# Substitutions in a minibinder against ribosomal protein uS11

The target is small ribosomal subunit protein uS11 from Mycoplasmatota.

Target sequence: MAKKKKINVSSGIIHVSCSPNNTIVSASDPGGNVLCWASSGTMGFKGSRKKTPYSAGIAADKVAKTVKEMGMATVKLFVKGTGRGKDTAIRSFANAGLSITEINEKTPIPHNGCKPPKRPR

Starting binder: SYSEEDLALLRRIYRSMKRAYSKYFSDQELKDMYKKIESGDPKVFESMEVMMNRLQDLILELIQ

The two are predicted to dock like this:
């Protein structure tokens, strides 16, 4: 009959790195222990196809389905990087049925990081 | 080669694996993975996929 183990992964944390050349997605429990990861490279995409929003979505979808199978229901999402596909990855988690309780989007340093942007004055 | 963002996330994943699962992987396996990450070895994704598949089996057994 049913046997139980001690791991309960009802909530978790997802990190997404959308760089110009690759998208890497990882999922972990609230304590920061990694549960799975995927990248656009590990999904078999090469060259310019690794840089597309589609490949980012595929990597995110794999991670989302995996953690759903583990019993995860809610996630905090941390997204970083200047690459395309951040929105597609976020949508993949929502479409998989995960409840996103928080989205932390870390904007890279502005293009004019060494001097201030134009200000109204 | 890796972008700074990719390398940072790869390091974060590695550190989490070492902290949480070190008793399930040999020291040599973890050391070899670390070297690939830090040297930018193009085979790092193959190695991490193998380790991640083994981790998936382990986690499913612990949940089950």
């Amino acid at each position: 009959m049913a046997k139980k183990k001690k791991i309960n992964v009802s909530s978790g944390i997802i990190h997404v790195s959308c760089s110009p050349n690759n998208t890497i997605v990882s999922a972990s429990d609230p304590g920061g222990n990694v549960l799975c990861w995927a990248s656009s490279g590990t999904m078999g995409f090469k060259g310019s196809r690794k840089k597309t929003p589609y490949s980012a979505g595929i990597a995110a979808d794999k991670v989302a389905k995996t953690v759903k199978e583990m019993g995860m229901a809610t996630v905090k999402l941390f997204v970083k990087g200047t690459g395309r596909g951040k929105d597609t990855a976020i949508r993949s988690f929502a479409n998989a049925g995960l409840s996103i309780t928080e989205i932390n989007e870390k904007t890279p340093i502005p293009h004019n990081g060494c001097k201030p942007p134009k200000r109204p004055r | 080669s890796y972008s700074e963002e990719d390398l940072a996330l790869l390091r974060r994943i590695y550190r989490s694996m070492k902290r949480a699962y070190s008793k399930y992987f040999s020291d040599q396996e973890l050391k070899d993975m670390y070297k690939k990450i830090e040297s930018g070895d193009p085979k790092v994704f193959e190695s991490m996929e193998v380790m991640m598949n083994r981790l998936q089996d382990l986690i499913l057994e612990l949940i089950q």

Nothing here was measured experimentally; all structures and binding effects are computational predictions.

## Around the target's W37 and K80

What do M52I and Q64Y do to the binder's affinity? They are predicted to lower it. In the starting binder, M52 lies against the target's C36 and W37, while Q64 only grazes its N-terminal lysines. The mutant cannot be placed reliably on the target, so its contacts offer no explanation.

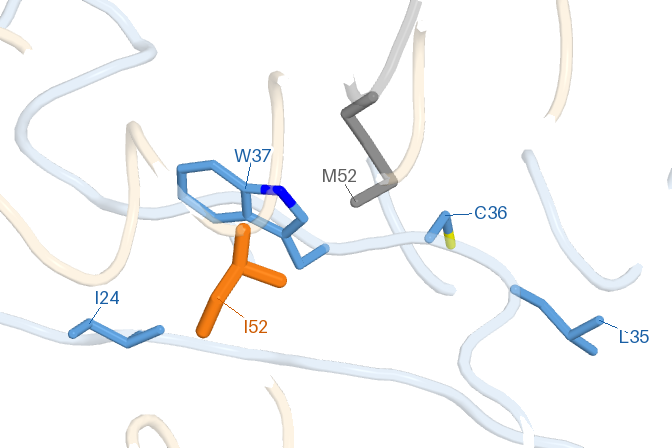
M52I near the target's C36 and W37, with the mutant overlaid on the earlier pose; the old side chain is gray, the new one orange and the target blue. Here and below, any dashes link polar atoms that lie close in one sampled model; some don't hold up in repeat predictions, and the text doesn't count them.

Do L9E and Q64E improve recognition of the target? Yes, predicted recognition improves. Binder E9 gives up the leucine's contact with target H15, but still rests on S17 and I24 and forms a salt bridge with K80. That charge pairing is the likeliest benefit, since E64 remains peripheral. Both substitutions enter the working design.

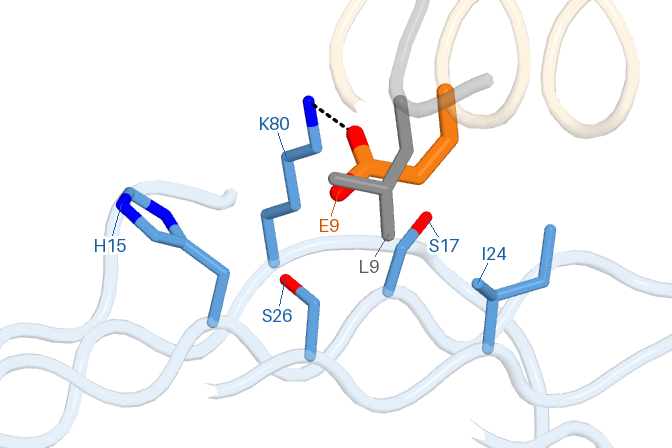
L9E among the target's H15, S17, I24 and K80.

What would you expect from M48Y and I63M? Expect much weaker binding. Binder M48 leans on target W37, whereas the stiffer tyrosine finds no lasting contact. At binder position 63, methionine reaches target K5 and I7 but leaves V9 and M70. Both substitutions give up nonpolar packing, which may explain the drop.

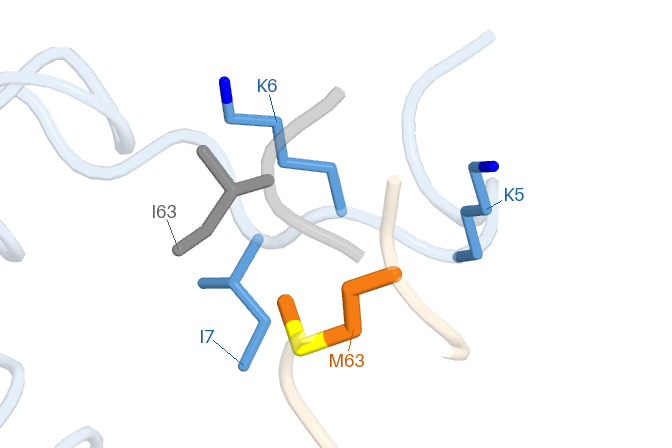
I63M near the target's K5, K6 and I7, with the earlier binder overlaid on the new pose.

How do L10M and F45Y affect affinity? The prediction is a decrease. Binder residue 10 moves from target W37 to I24. The binder's F45 covers target N22, I24, W37 and S39, but Y45 holds none of them steadily, perhaps because the added hydroxyl fits poorly there.

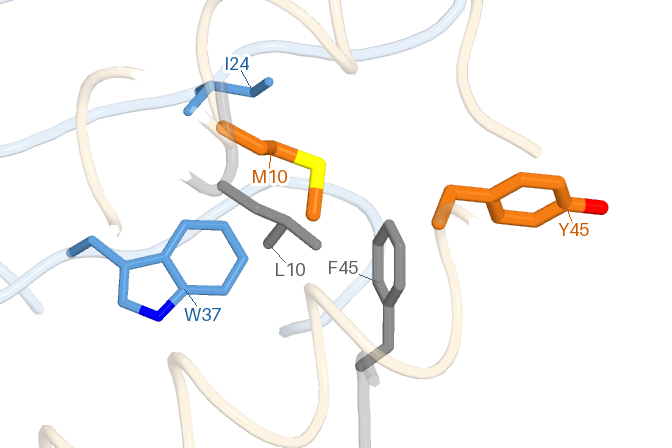
F45Y and L10M near the target's I24 and W37, with the earlier binder overlaid on the new pose.

## The rim of the interface

Do A20S and E49D help the binder recognize its target? In the model, they do. Binder S20 keeps the alanine's contact with target N33 and adds a hydrogen bond to it. The shorter D49 loses the glutamate's salt bridge with target K62, but stays on T42 and now packs against and hydrogen-bonds to W37. Either small polar side chain could be responsible, and the working design takes both.

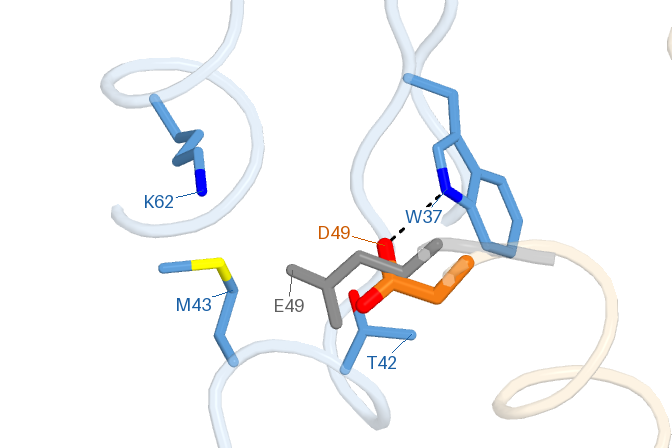
E49D beside the target's W37, T42 and K62.

What should happen with K23Q and L62E? Expect weaker binding. Binder position 23 stays clear of the target. The binder's L62 packs against target K5 and I7 and shares a backbone hydrogen bond with I7; glutamate trades this for packing and a salt bridge with K6. The charge pair seems a poor replacement for the leucine's hold.

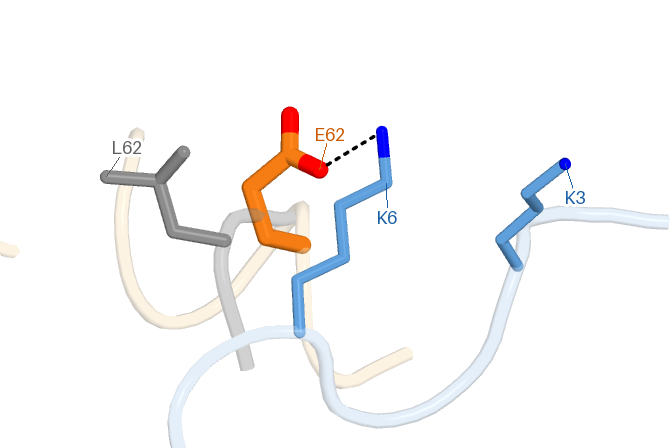
L62E near the target's K3 and K6, with the earlier binder overlaid on the new pose.

What do the reversions E9L and D49E do to affinity? They lower it, by prediction. Binder L9 spreads over target H15, V16, S17 and I24 but cannot pair with K80, and E49 only brushes target W37 and T42. This suggests that at least one of the binder's E9 and D49 contributed to the earlier gains.

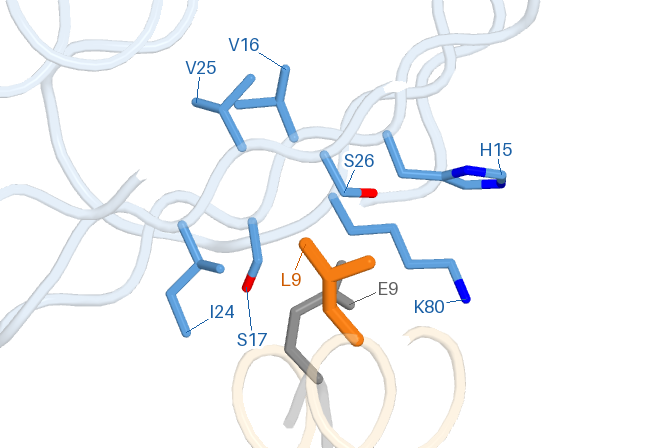
E9L among the target's H15, V16, S17, I24 and K80.

Do D49R and I59L improve recognition? No, predicted recognition worsens sharply. Binder R49 keeps target T42 but loses W37, and may put a positive charge near target K62. Binder L59 retains target L35 and adds M70, so the arginine is the more obvious suspect, though it is not tested alone.

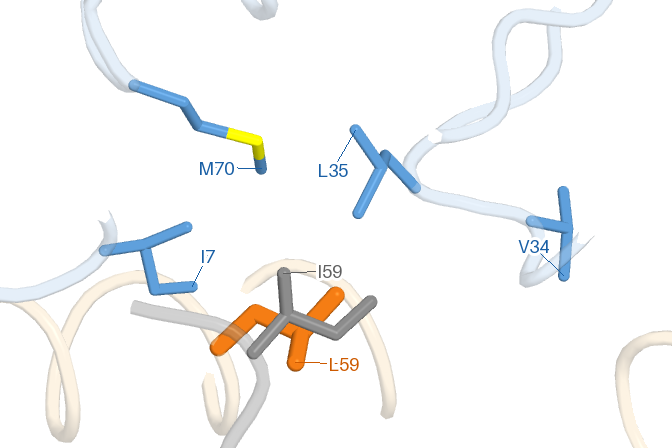
I59L among the target's I7, V34, L35 and M70.

What would you expect of E5M with L62D? Weaker binding is the forecast. Binder M5 extends the glutamate's contact with target S19 to G81 and P108. However, binder D62 loses target K5 and I7, backbone hydrogen bond included, and only skims K6. That loss plausibly outweighs the methionine's added reach.

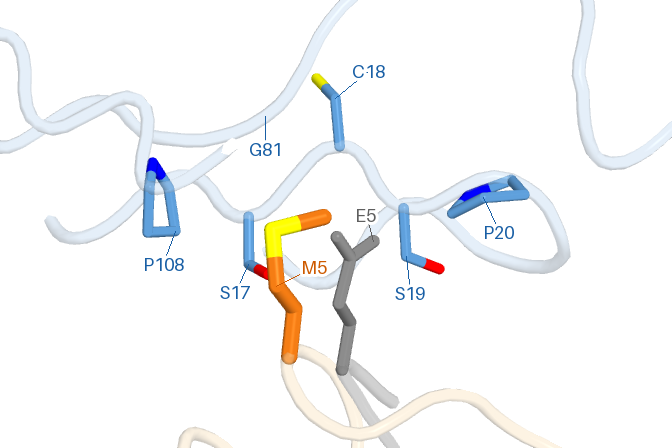
E5M near the target's S19, G81 and P108.

## Along the binder's first and third helices

What do L7Y and S47T do to affinity? They raise the predicted affinity. Neither binder position touches the target steadily, before or after. Elsewhere, binder Y2 settles on target N22, while binder D6 loses its hydrogen bond to N22 and binder F45 leaves N22 and S39. These contacts do not explain the gain. Both substitutions join the working design.

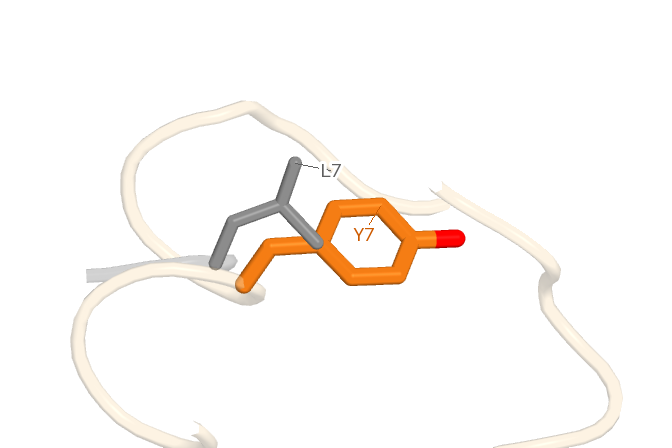
L7Y, with no target residue close enough to be drawn.

Is recognition better with F45H and L60N? No, it is predicted to be far worse. Binder H45 touches target G41 in place of the phenylalanine's I24 and W37, and binder N60 loses the leucine's faint contact with target M70. The smaller, more polar histidine ring probably covers the nonpolar patch poorly.

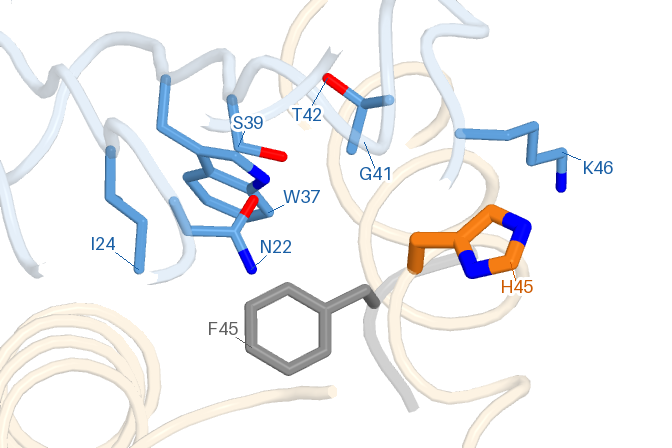
F45H near the target's I24, W37 and G41.

What would I59L and L60M be expected to do? Expect binding to weaken. Binder L59 keeps target L35 and M70 and adds I7, while binder M60 goes from the leucine's light touch on target M70 to packing on E69 and M70. Farther off, binder S20 and Y21 lose target K5 and I7, respectively. Extra local packing may come at a cost elsewhere, but the cause is unclear.

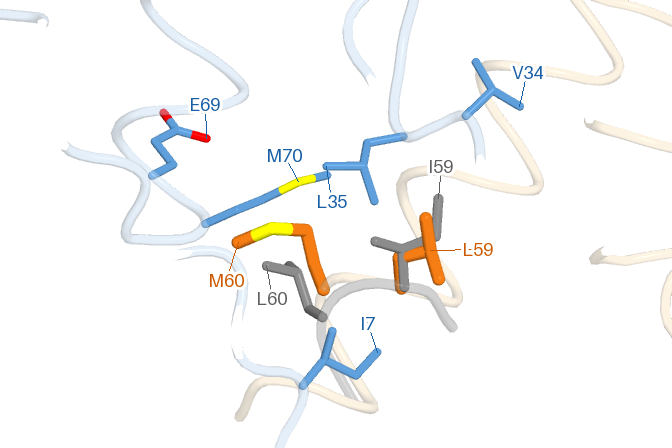
I59L and L60M near the target's I7, L35, E69 and M70.

How does affinity respond to E9W and Y21W? It falls steeply in the prediction. Binder W9 lies on target H15, S17 and K80 and hydrogen-bonds to S17, but the salt bridge is gone. Binder W21 preserves the tyrosine's hydrogen bond to the target's V34 backbone while losing its packing on I7 and V34. Neighboring binder R12 also lets go of target H15 and S26, suggesting that the bulkier rings disturb the fit.

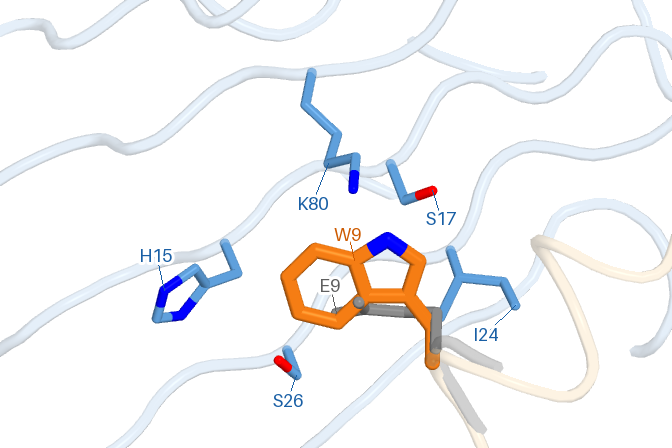
E9W among the target's H15, S17, I24 and K80.

## The target's central strands and N-terminal segment

Do I13M and L62E confer better recognition? No, modelled recognition is much worse. Binder residue 13 moves from target S26 to W37. Binder E62 still touches target I7, but loses K5 and the backbone hydrogen bond. The drop is larger than with the earlier L62E mutant, hinting at a cost from methionine too, although the working design has changed in between.

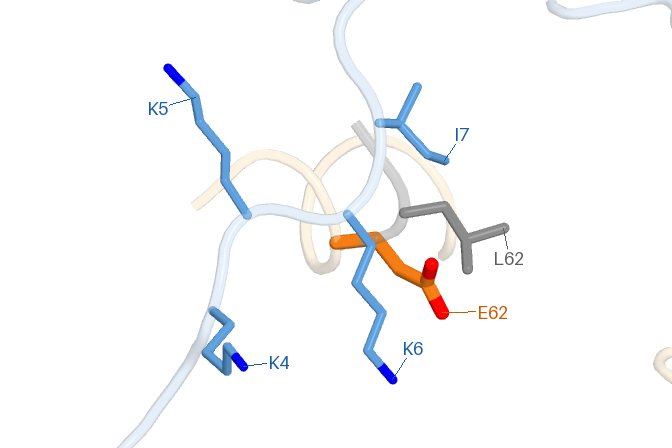
L62E beside the target's K5, K6 and I7.

What would you expect from F45Y together with I63H? Expect far weaker binding. The binder shifts on the target. Its Y45 hydrogen-bonds to target N22 and lies along S39, G41 and T42, abandoning I24 and W37. Binder H63 touches target I7 instead of V9 and M70. Both more polar side chains leave nonpolar patches, a likely source of the loss.

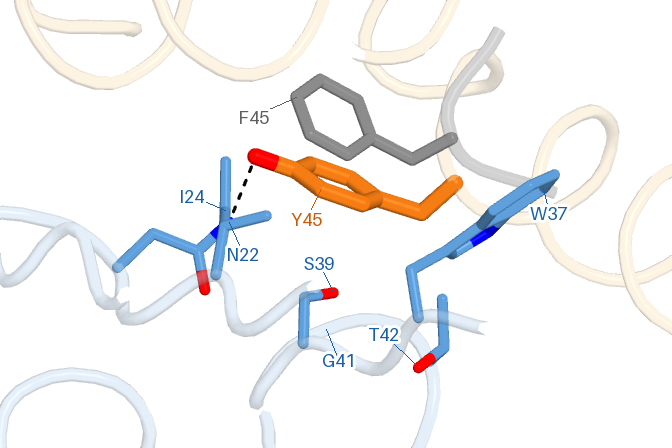
F45Y near the target's N22, S39, G41 and T42.

What do S1N and I13W do to affinity? They cause a large predicted drop. Binder residue 1 goes from grazing target N21 to bonding with it through the binder's backbone. Binder W13 reaches beyond target S26 to A27, V34, C36 and W37, but binder S16 loses its hydrogen bonds to the target's G32 and V34 backbone. The large ring may prop the helix away from the target.

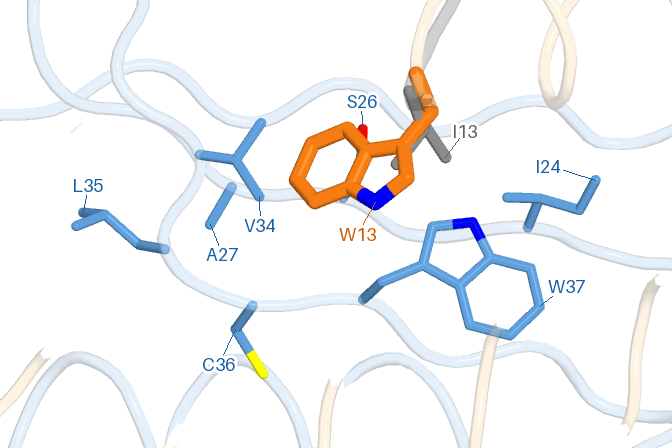
I13W among the target's S26, A27, V34, C36 and W37.

Do S16D and Y21R improve recognition? No, it is predicted to decline. The binder's S16 hydroxyl can donate a hydrogen bond to a backbone carbonyl, which charged aspartate cannot, and D16 only brushes target G32 and V34. Binder R21 keeps the bond to target V34 but exchanges I7 for N33. Binder S20 also loses its bonds to target K5 and N33, so a disrupted polar network may be responsible.

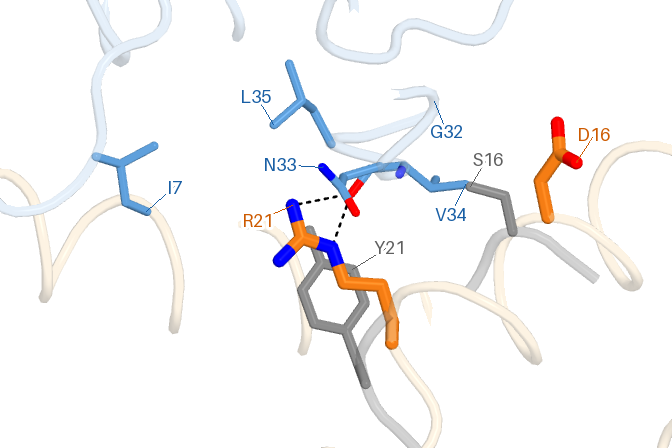
S16D and Y21R near the target's I7, G32, N33 and V34.

What should I59A and L62Q do against this target? Binding is expected to be much weaker. Binder A59 loses the isoleucine's packing on target L35 and M70 and barely reaches I7. Binder Q62 keeps none of the leucine's hold on target K5 and I7. Removing so much nonpolar surface probably loosens this end of the helix.

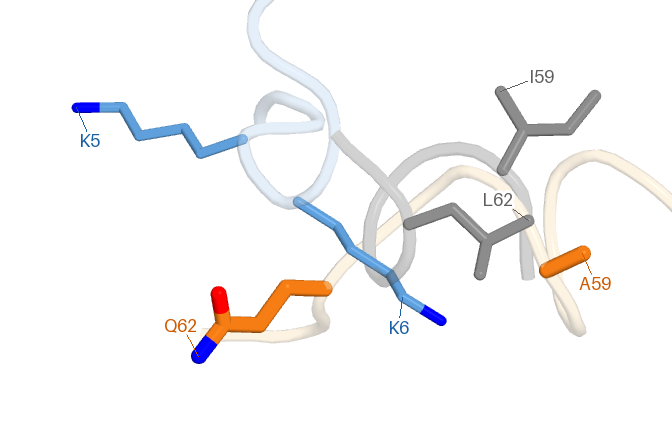
I59A and L62Q near the target's K5 and K6, with the earlier binder overlaid on the new pose.

## The complex as a whole

The best design carries L7Y, L9E, A20S, S47T, E49D and Q64E. It is predicted to bind far better than the starting binder, with a confidently modelled interface.

Final binder: SYSEEDYAELRRIYRSMKRSYSKYFSDQELKDMYKKIESGDPKVFETMDVMMNRLQDLILELIE

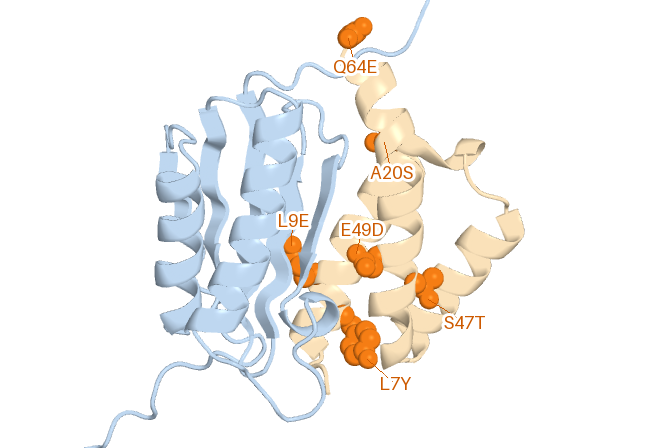
The final complex, with the target pale blue, the binder pale orange and side chains that differ from the start as orange spheres.

## What the target wants from a binder

The predictions favor nonpolar cover for the target's W37, supplied by binder L10, F45, M48 and M52, with F45 also on target I24. A second patch, the target's I7, V9, L35 and M70, suits the binder's aliphatic I59, L62 and I63. Between the binder's first helix and target S26, the modest bulk of isoleucine at position 13 is preferred.

Around these patches, the models favor well-placed polar groups. Binder E9 pairs with target K80, and binder D6 and R12 hydrogen-bond to target S19 and S26. Binder S16, S20 and Y21 bond to the target's G32–V34 stretch, and the short, acidic D49 sits against target W37.

The predictions argue against tyrosine or histidine at binder position 45, acidic or amide side chains at 62, longer side chains at 49, and tryptophan at 9, 13 or 21. A new salt bridge or broader contact often accompanies weaker predicted binding when existing packing or backbone hydrogen bonds are lost. Because every mutant pairs substitutions, these preferences for individual positions remain inferences.